# Side-chain swaps in a nanobody against a bacterial peroxiredoxin

The surface covered by the nanobody, on a thioredoxin-dependent peroxiredoxin from Pseudomonadota, comprised two helical stretches and neighbouring loops, with charged side chains lying beside hydrophobic ones. All structures and binding outcomes described here were predicted from modelled complexes, and none was measured.

Target sequence: MKKISIGDPVPNFTFNCTDPNLHSFADLLGSNIVLYFYPKDNTPGCTLEGRDFKILHPSFLECNTRVLGVSRDNLLCHEKFSTKLGLPFALITDPDEKLCQYFNVVIENNIILRFLMGIERTTFFIDDQGIIRHIWKKIRAKGHAQQVLDTVKKILQK

Starting nanobody sequence: EVQLLESGGGLVQPGGSLRLSCAASGRPLSEFVTAWFRQAPGKERELVSEILIDGETFYADSVKGRFTISRDNSKNTLYLQMNSLKPEDTAVYYCNALRTIYVRVSEYWGQGTLVTVSS

Modelled complex:
Amino acid sequence: MKKISIGDPVPNFTFNCTDPNLHSFADLLGSNIVLYFYPKDNTPGCTLEGRDFKILHPSFLECNTRVLGVSRDNLLCHEKFSTKLGLPFALITDPDEKLCQYFNVVIENNIILRFLMGIERTTFFIDDQGIIRHIWKKIRAKGHAQQVLDTVKKILQK
Amino acid sequence: EVQLLESGGGLVQPGGSLRLSCAASGRPLSEFVTAWFRQAPGKERELVSEILIDGETFYADSVKGRFTISRDNSKNTLYLQMNSLKPEDTAVYYCNALRTIYVRVSEYWGQGTLVTVSS
């Protein structure tokens, strides 16, 4: 399977998410995107990560950057999780793993771990023309949102 | 639609304690993610502590173990108990209430209350 990498364009995937006005990546062109994949709503790591991105969200907006989270949870679960944390950004539902498979974030070599967790915590920075500029693989939630913001600022200074 | 009124700030010696209160009117605080922020002179405003809608609490590393956030729903009031105060805690403290429906954020701020920690 081809590994998605820096410099690759992101196809115009369609999706469902907690923002009723967003339906595909084409709706996001003209903005940079932080697209973060996480295992499951309401777990401690995913709560910390979502909360940290919320706290830093104004700083991302100042950089013309939107944040979007992706997991396999259904829309109702995402709506409840978003309300619980007060998230100002959309959560994309990916129950069929269409995005997870394309972005190569599915845990491959342990069928029990894949069933239980399914998704390796991974983040992509996609520029305003839909091109991948940075990938954070196998990350831990603590400190990650700030690391992303710092890197985004460095990339955009050029 | 929601009004937040902080009180309890003041001058205190290092090692002392203060309790901040934030009385809310208009809507129950239990419907909101509620938080305390602070802003010291010349610095950016920072999150001090937060209570999620389900009651889970979070603290900045700089205040963990010294500050306690709580919410009394019967009085519609958010509290911050500040113990073992340091000069570095000197700031204007702000009460914050936030609710998201879909991605639309309703956010309310109090006017702030000054805490000064000085000998």
């Amino acid at each position: 399977m081809k590994k998605i990498s820096i410099g690759d364009p992101v196809p115009n995937f369609t999706f469902n998410c907690t923002d009723p006005n967003l339906h595909s990546f084409a709706d996001l062109l003209g903005s940079n995107i932080v697209l973060y994949f996480y295992p499951k709503d309401n777990t401690p790591g995913c709560t910390l990560e979502g909360r940290d991105f919320k706290i830093l969200h104004p700083s991302f907006l100042e950089c013309n950057t939107r944040v979007l989270g992706v997991s396999r949870d259904n829309l109702l679960c995402h709506e409840k999780f978003s309300t619980k944390l007060g998230l100002p950004f959309a959560l994309i539902t990916d129950p069929d793993e269409k995005l997870c498979q394309y972005f190569n974030v599915v845990i491959e070599n342990n069928i029990i771990l894949r069933f239980l967790m399914g998704i390796e915590r991974t983040t992509f920075f996609i520029d305003d023309q839909g091109i991948i500029r940075h990938i954070w693989k196998k990350i831990r939630a603590k400190g990650h949102a700030q690391q992303v913001l710092d890197t985004v600022k460095k990339i955009l200074q050029k | 639609e929601v009004q937040l009124l902080e009180s309890g700030g003041g001058l205190v010696q290092p090692g002392g304690s203060l309790r901040l209160s934030c009385a809310a009117s208009g809507r129950p605080l239990s419907e909101f993610v509620t938080a305390w922020f602070r802003q010291a002179p010349g610095k950016e405003r920072e999150l001090v502590s937060e209570i999620l809608i389900d009651g889970e609490t979070f603290y900045a590393d700089s205040v963990k173990g010294r500050f306690t956030i709580s919410r009394d729903n019967s009085k519609n009031t958010l509290y911050l108990q500040m113990n073992s105060l340091k000069p570095e805690d000197t700031a204007v403290y702000y009460c914050n209430a936030l609710r998201t429906i879909y991605v639309r954020v309703s956010e309310y701020w109090g006017q702030g209350t000054l805490v000064t920690v000085s000998s």

Numbering ran sequentially along each chain, without an antibody scheme. On one target helix, R51 and K54 formed salt bridges with binder E50, while R51 also met binder F58 and I55 met framework L47. On the other, target T83, K84 and L85 were covered by binder V33 in CDR1 and L52, I53 and D54 in CDR2. CDR3 lay across target loop residues 19–20 and 86–90.

Each variant was built on and compared with the baseline, the best design up to that point.

## 1. V33P and L98Y

Under V33P and L98Y, interaction with the target was predicted to be strongly disfavoured. Binder V33 had rested against target L85, and binder L98 against target G86, but the variant could not be placed reliably. Proline may have distorted the backbone, or tyrosine crowded the target loop. The starting design remained the baseline.

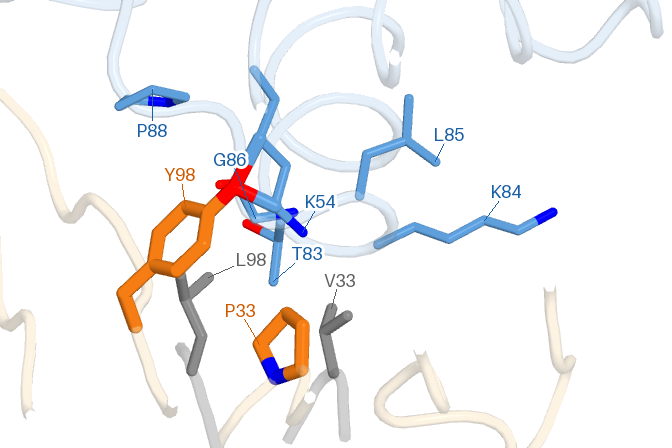
V33P and L98Y near target K84, L85 and G86, with old side chains in gray, new ones in orange and target residues in blue. Throughout, dashed lines are the polar contacts of just the one model drawn; the discussion ignores those that don't recur across predictions.

## 2. L98M and V103R

For L98M with V103R, the prediction was a large loss of affinity. Besides altering the contact with target G86, the pair replaced the compact CDR3 valine that lay against target D19, F89 and A90. A long, charged arginine may have suited that partly hydrophobic patch poorly, but no dependable complex emerged to show this. Neither swap was kept.

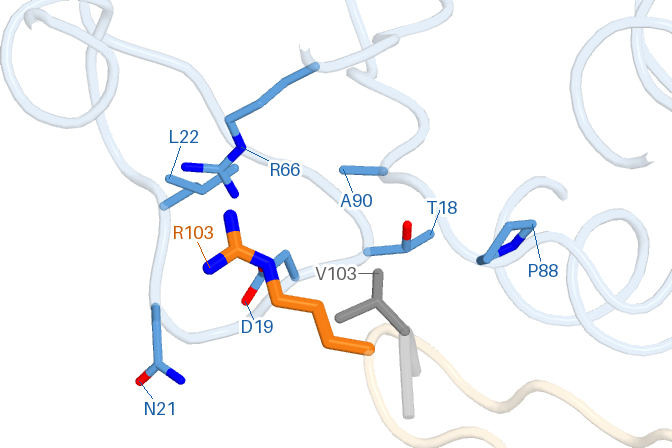
V103R, overlaid on the baseline pose, near target D19, P88 and A90.

## 3. T100W and V103I

Against T100W with V103I, the baseline held a wide advantage in predicted binding. Binder T100 had hydrogen-bonded to the backbone of target G86 and L87, a role that suits a small hydroxyl-bearing residue. Tryptophan removed the hydroxyl and added much bulk, while isoleucine enlarged position 103 modestly. The discarded variant's position was too uncertain to reveal which mattered.

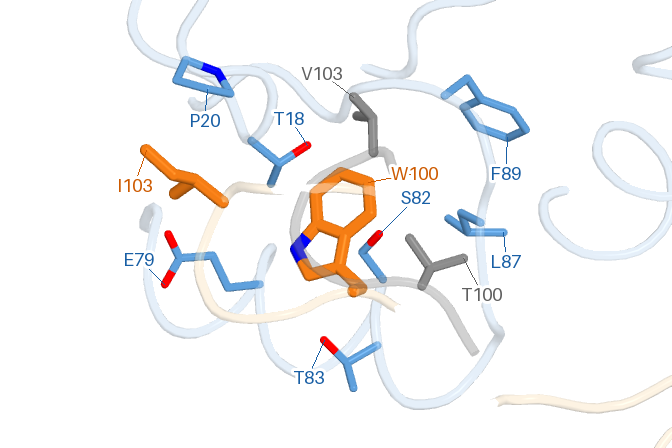
T100W and V103I near target T83, L87 and F89.

## 4. L52P and V103K

With L52P and V103K, binding was expected to be much weaker, and no trustworthy pose was found. Proline replaced the CDR2 leucine touching target L85, and lysine brought a charge to the patch around target F89 and A90. Every variant altering binder V103 had fared badly, though always with a second swap. The baseline stood.

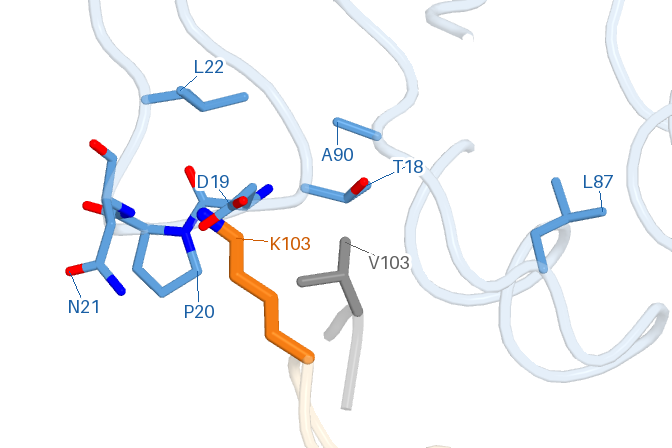
V103K, overlaid on the baseline pose, near target D19, L87 and A90.

## 5. I53T and L98R

I53T with L98R gave a predicted gain of affinity. Binder R98 kept the leucine's contact with target G86 and added a hydrogen bond to its backbone, which a hydrocarbon side chain cannot offer. The smaller T53 still touched target K84 but no longer T83, while binder T100 gained a backbone hydrogen bond to T83. The extra bonding plausibly helped, although neither swap could be credited alone. Both entered the baseline.

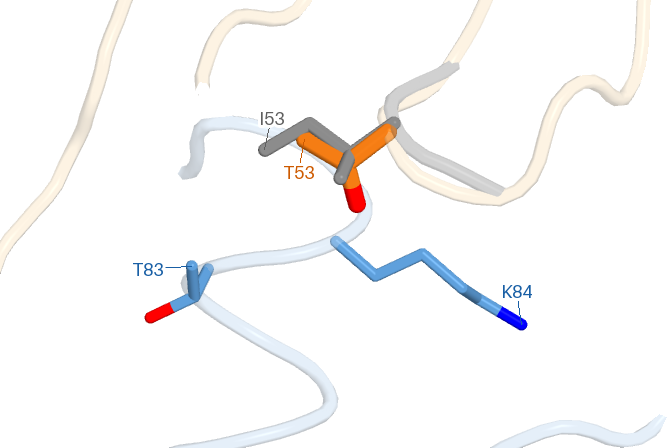
I53T beside target T83 and K84.

## 6. L52I and T53I

Between L52I with T53I and the baseline, predicted binding lay heavily on the baseline's side. Binder I52 touched target K84 and L85, as leucine by then did. Binder I53 regained target T83 and formed a backbone-to-backbone hydrogen bond with K84. These apparently sound contacts did not explain the result, and the pair was dropped.

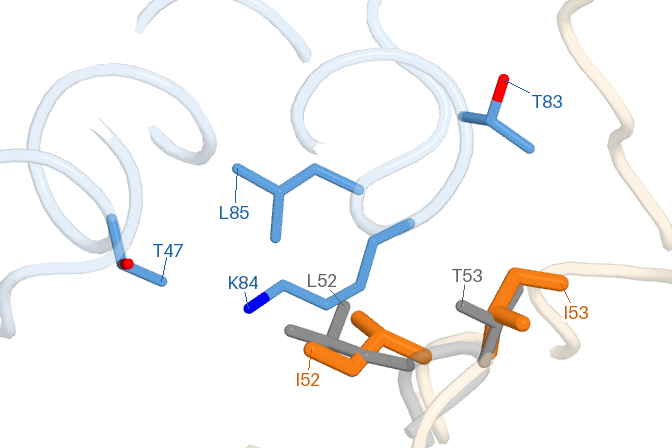
L52I and T53I near target T83, K84 and L85.

## 7. T53E and D54E

Under T53E and D54E, the modelled interaction was sharply disfavoured. Both binder positions had touched target K84, D54 through a salt bridge. More negative charge might seem suited to a lysine, yet the variant had no well-defined placement. Adjacent glutamates may have repelled each other, or the longer side chain at 54 may have misplaced the bridge. Neither was retained.

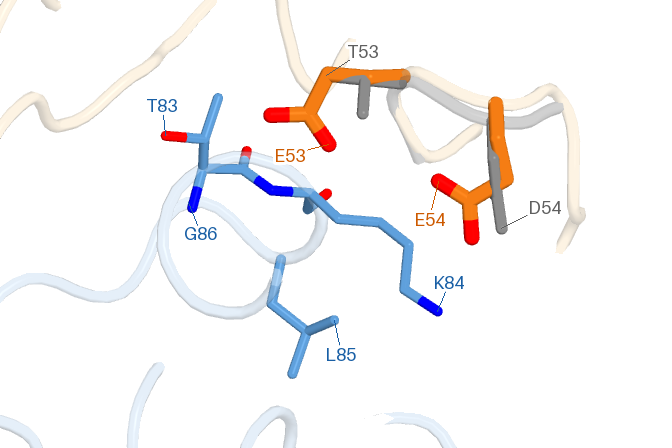
T53E and D54E, overlaid on the baseline pose, near target T83, K84 and L85.

## 8. V33P and T53L

The predicted outcome of V33P with T53L was a steep loss of affinity. The swaps altered the binder's contacts with target L85 and K84, respectively, and left the docking uncertain. As in variant 1, proline removed a backbone amide hydrogen and restricted the chain at position 33, a possible shared cause. The baseline was unchanged.

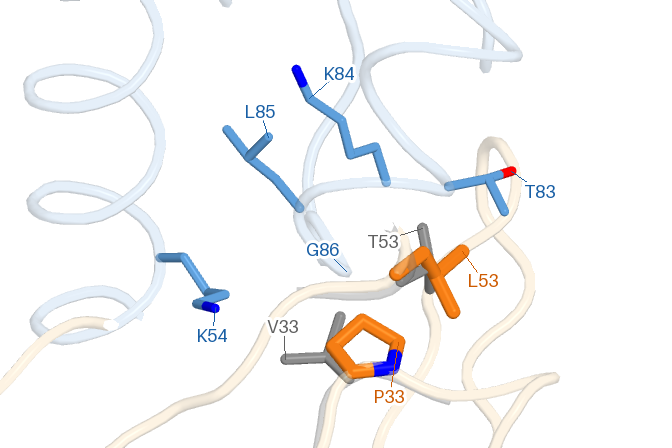
V33P and T53L, overlaid on the baseline pose, near target T83, K84 and L85.

## 9. T53I

T53I alone fell far behind the baseline in predicted binding and was set aside. It restored the original isoleucine beside target K84, leaving R98 as the only difference from the start, yet yielded no reliable complex. Threonine therefore mattered in this background, although its contacts did not show why, and R98 alone appeared insufficient for the gain in variant 5.

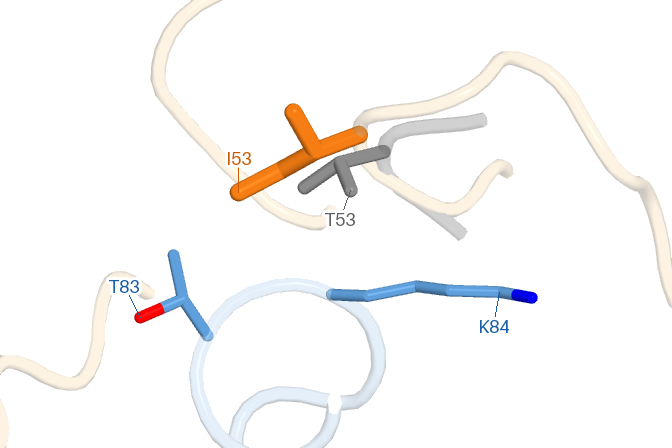
T53I beside target T83 and K84.

## 10. T53L and R98L

With T53L and R98L, interaction was predicted to be disfavoured. Binder L53 reached target T83 as well as K84, but L98 touched target G86 without the arginine's hydrogen bond, and binder V33 lost contact with target L85. Those losses may have outweighed the added packing. The baseline kept T53 and R98.

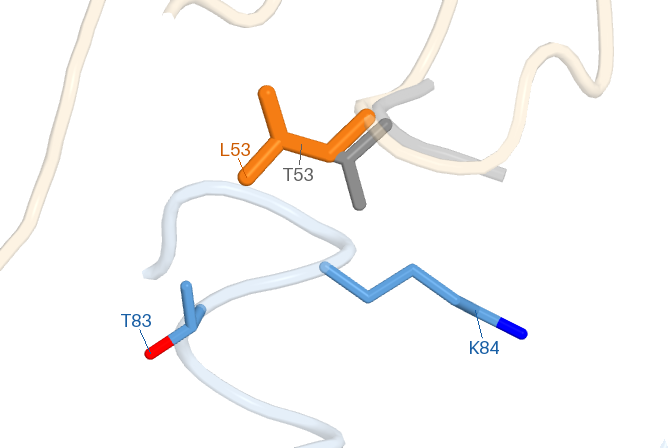
T53L beside target T83 and K84.

## 11. T53I and Y102R

For T53I with Y102R, the models indicated a gain of affinity. In the baseline, binder Y102 had lain against target P20 and E79, with a backbone hydrogen bond to S82. Arginine exchanged these contacts for a salt bridge to E79, while binder I53 again covered target T83 and K84.

This variant differed from variant 9 only by Y102R, so that swap accounted for the recovery. Pairing the target's carboxylate with a positive charge was the likely reason. Both swaps were carried forward.

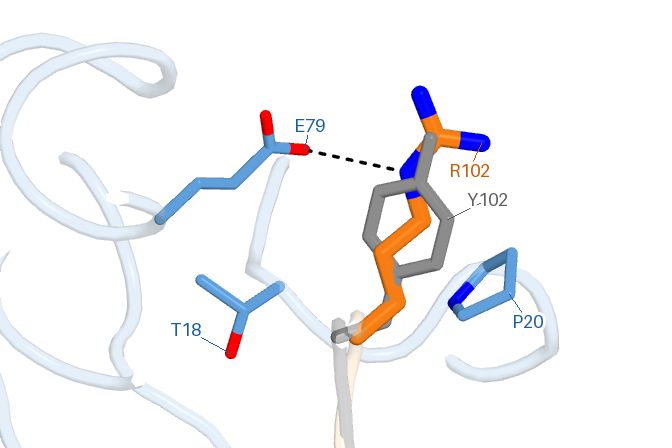
Y102R near target T18, P20 and E79.

## 12. V33P and R102F

Compared with V33P and R102F, the baseline was far ahead in predicted binding and was retained. Phenylalanine could not sustain the salt bridge to target E79, and proline again replaced the valine against target L85. Either could have accounted for the lack of a credible pose.

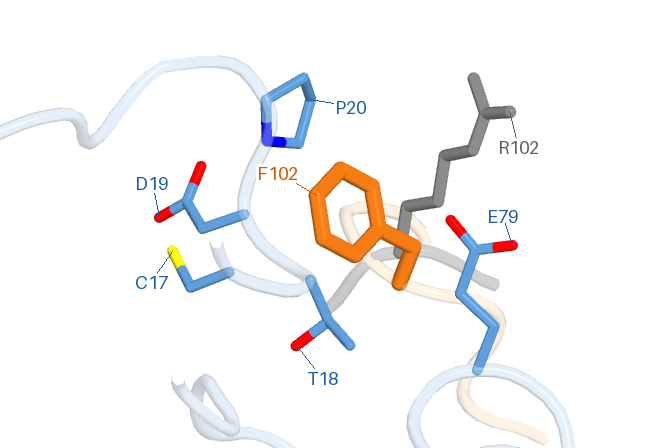
R102F, overlaid on the baseline pose, near target D19, P20 and E79.

## 13. L52I

Under L52I, interaction with the target was predicted to be favoured, and the swap joined the baseline. Binder L52 had touched only target L85 in the preceding design, whereas isoleucine, which branches closer to the backbone, also reached K84. It may have fitted better against the aliphatic part of that lysine.

The same I52 and I53 had fared poorly in variant 6, which differed only in having Y102. Their value thus appeared to depend on R102.

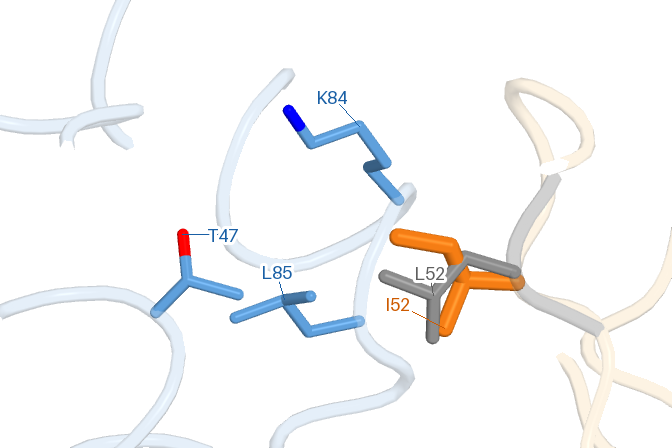
L52I near target T47, K84 and L85.

## 14. F58V

F58V brought a large computed loss of affinity and was not adopted. Valine still touched target R51, but the salt bridge between R51 and binder E50 disappeared. An aromatic ring can lie against an arginine's flat guanidinium group, so F58 may have held R51 in position for that bridge, which the smaller valine apparently could not.

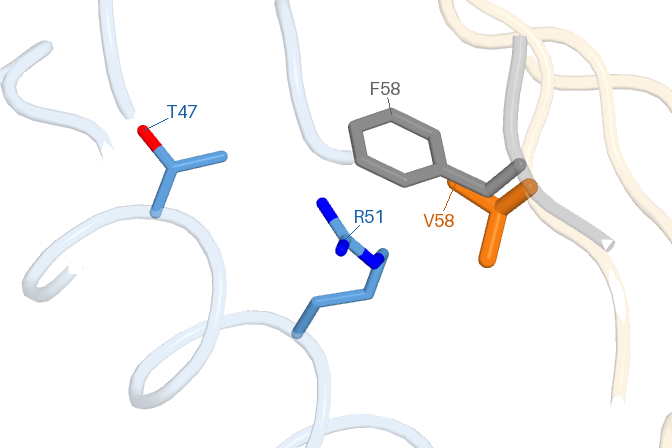
F58V near target T47 and R51.

## 15. T100I and I101L

In predicted binding, T100I with I101L trailed the baseline by a wide margin, and its placement was unresolved. Binder I101 had only grazed target T83, whereas T100 had hydrogen-bonded to T83 and to the backbone of G86 and L87. Loss of the hydroxyl, shared with variant 3, was a plausible cause, though never tested alone. Both swaps were discarded.

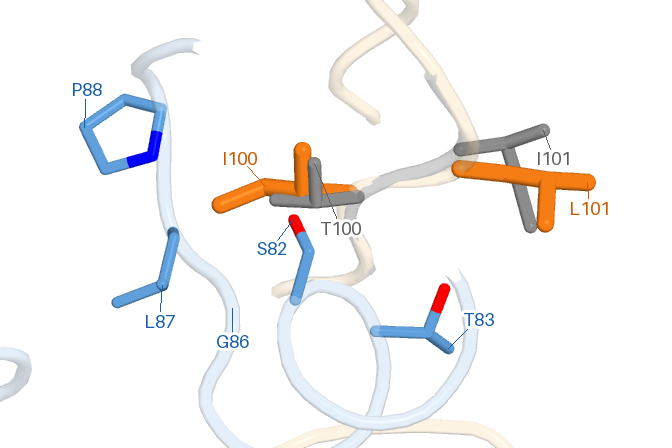
T100I and I101L, overlaid on the baseline pose, near target T83, G86 and L87.

## 16. V33H and E50D

With V33H and E50D, interaction was expected to be greatly disfavoured. Aspartate kept the charge of binder E50 but may have been too short to bridge target R51 and K54. Histidine put a larger, polar ring where valine had met target L85. The complex could not be modelled with confidence, and the baseline remained.

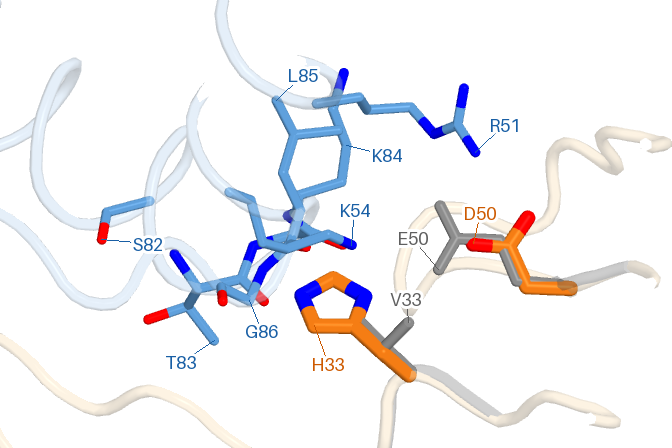
V33H and E50D, overlaid on the baseline pose, near target R51, K54 and L85.

## 17. V33Q and E50T

The forecast for V33Q with E50T was a severe loss of affinity. Threonine removed the charge that had paired with target R51 and K54, and glutamine set a polar amide at the contact with target L85. Both seemed chemically ill-suited, but no settled pose emerged and their effects were not separated. Neither was kept.

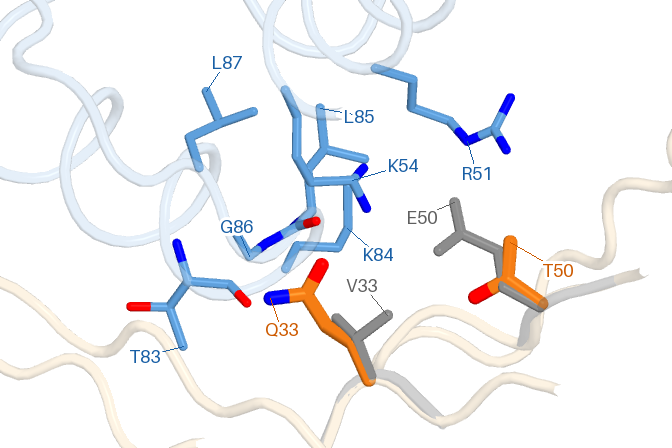
V33Q and E50T, overlaid on the baseline pose, near target R51, K54 and L85.

## The best design and the target's preferences

Variant 13 was the best overall, differing from the start by L52I, L98R and Y102R. Its interface was modelled confidently, and its predicted binding was far better than that of the starting design.

Final nanobody sequence: EVQLLESGGGLVQPGGSLRLSCAASGRPLSEFVTAWFRQAPGKERELVSEIIIDGETFYADSVKGRFTISRDNSKNTLYLQMNSLKPEDTAVYYCNARRTIRVRVSEYWGQGTLVTVSS

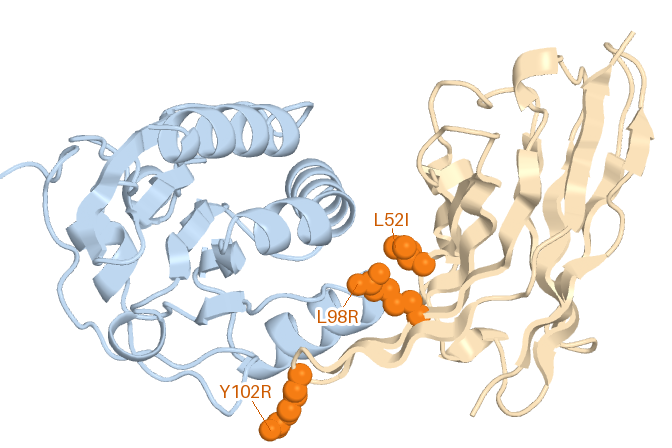
The final complex, with the target in pale blue, the binder in pale orange and side chains differing from the start as orange spheres.

The predictions favoured complementary charges: binder R102 against target E79, E50 against R51 and K54, and D54 against K84. They also favoured an aromatic residue at binder position 58 beside target R51, and hydrogen-bond donors, R98 and T100, facing the backbone of target G86 and L87. Hydrophobic cover of target T83, K84 and L85 came from binder V33, I52 and I53, although the isoleucine pair succeeded only alongside R102. Binder V103 covered target D19, F89 and A90, while L47 and V105, never varied, met target I55 and P88.

The clearest changes to avoid were shrinking binder F58 to valine and using isoleucine at 53 with R98 while tyrosine remained at 102. On the weaker evidence of paired swaps, the predictions also disfavoured proline at 33 or 52, polar residues at 33, a shorter or neutral residue at 50, adjacent glutamates at 53 and 54, loss of the hydroxyl at 100, and larger or positively charged side chains at 103.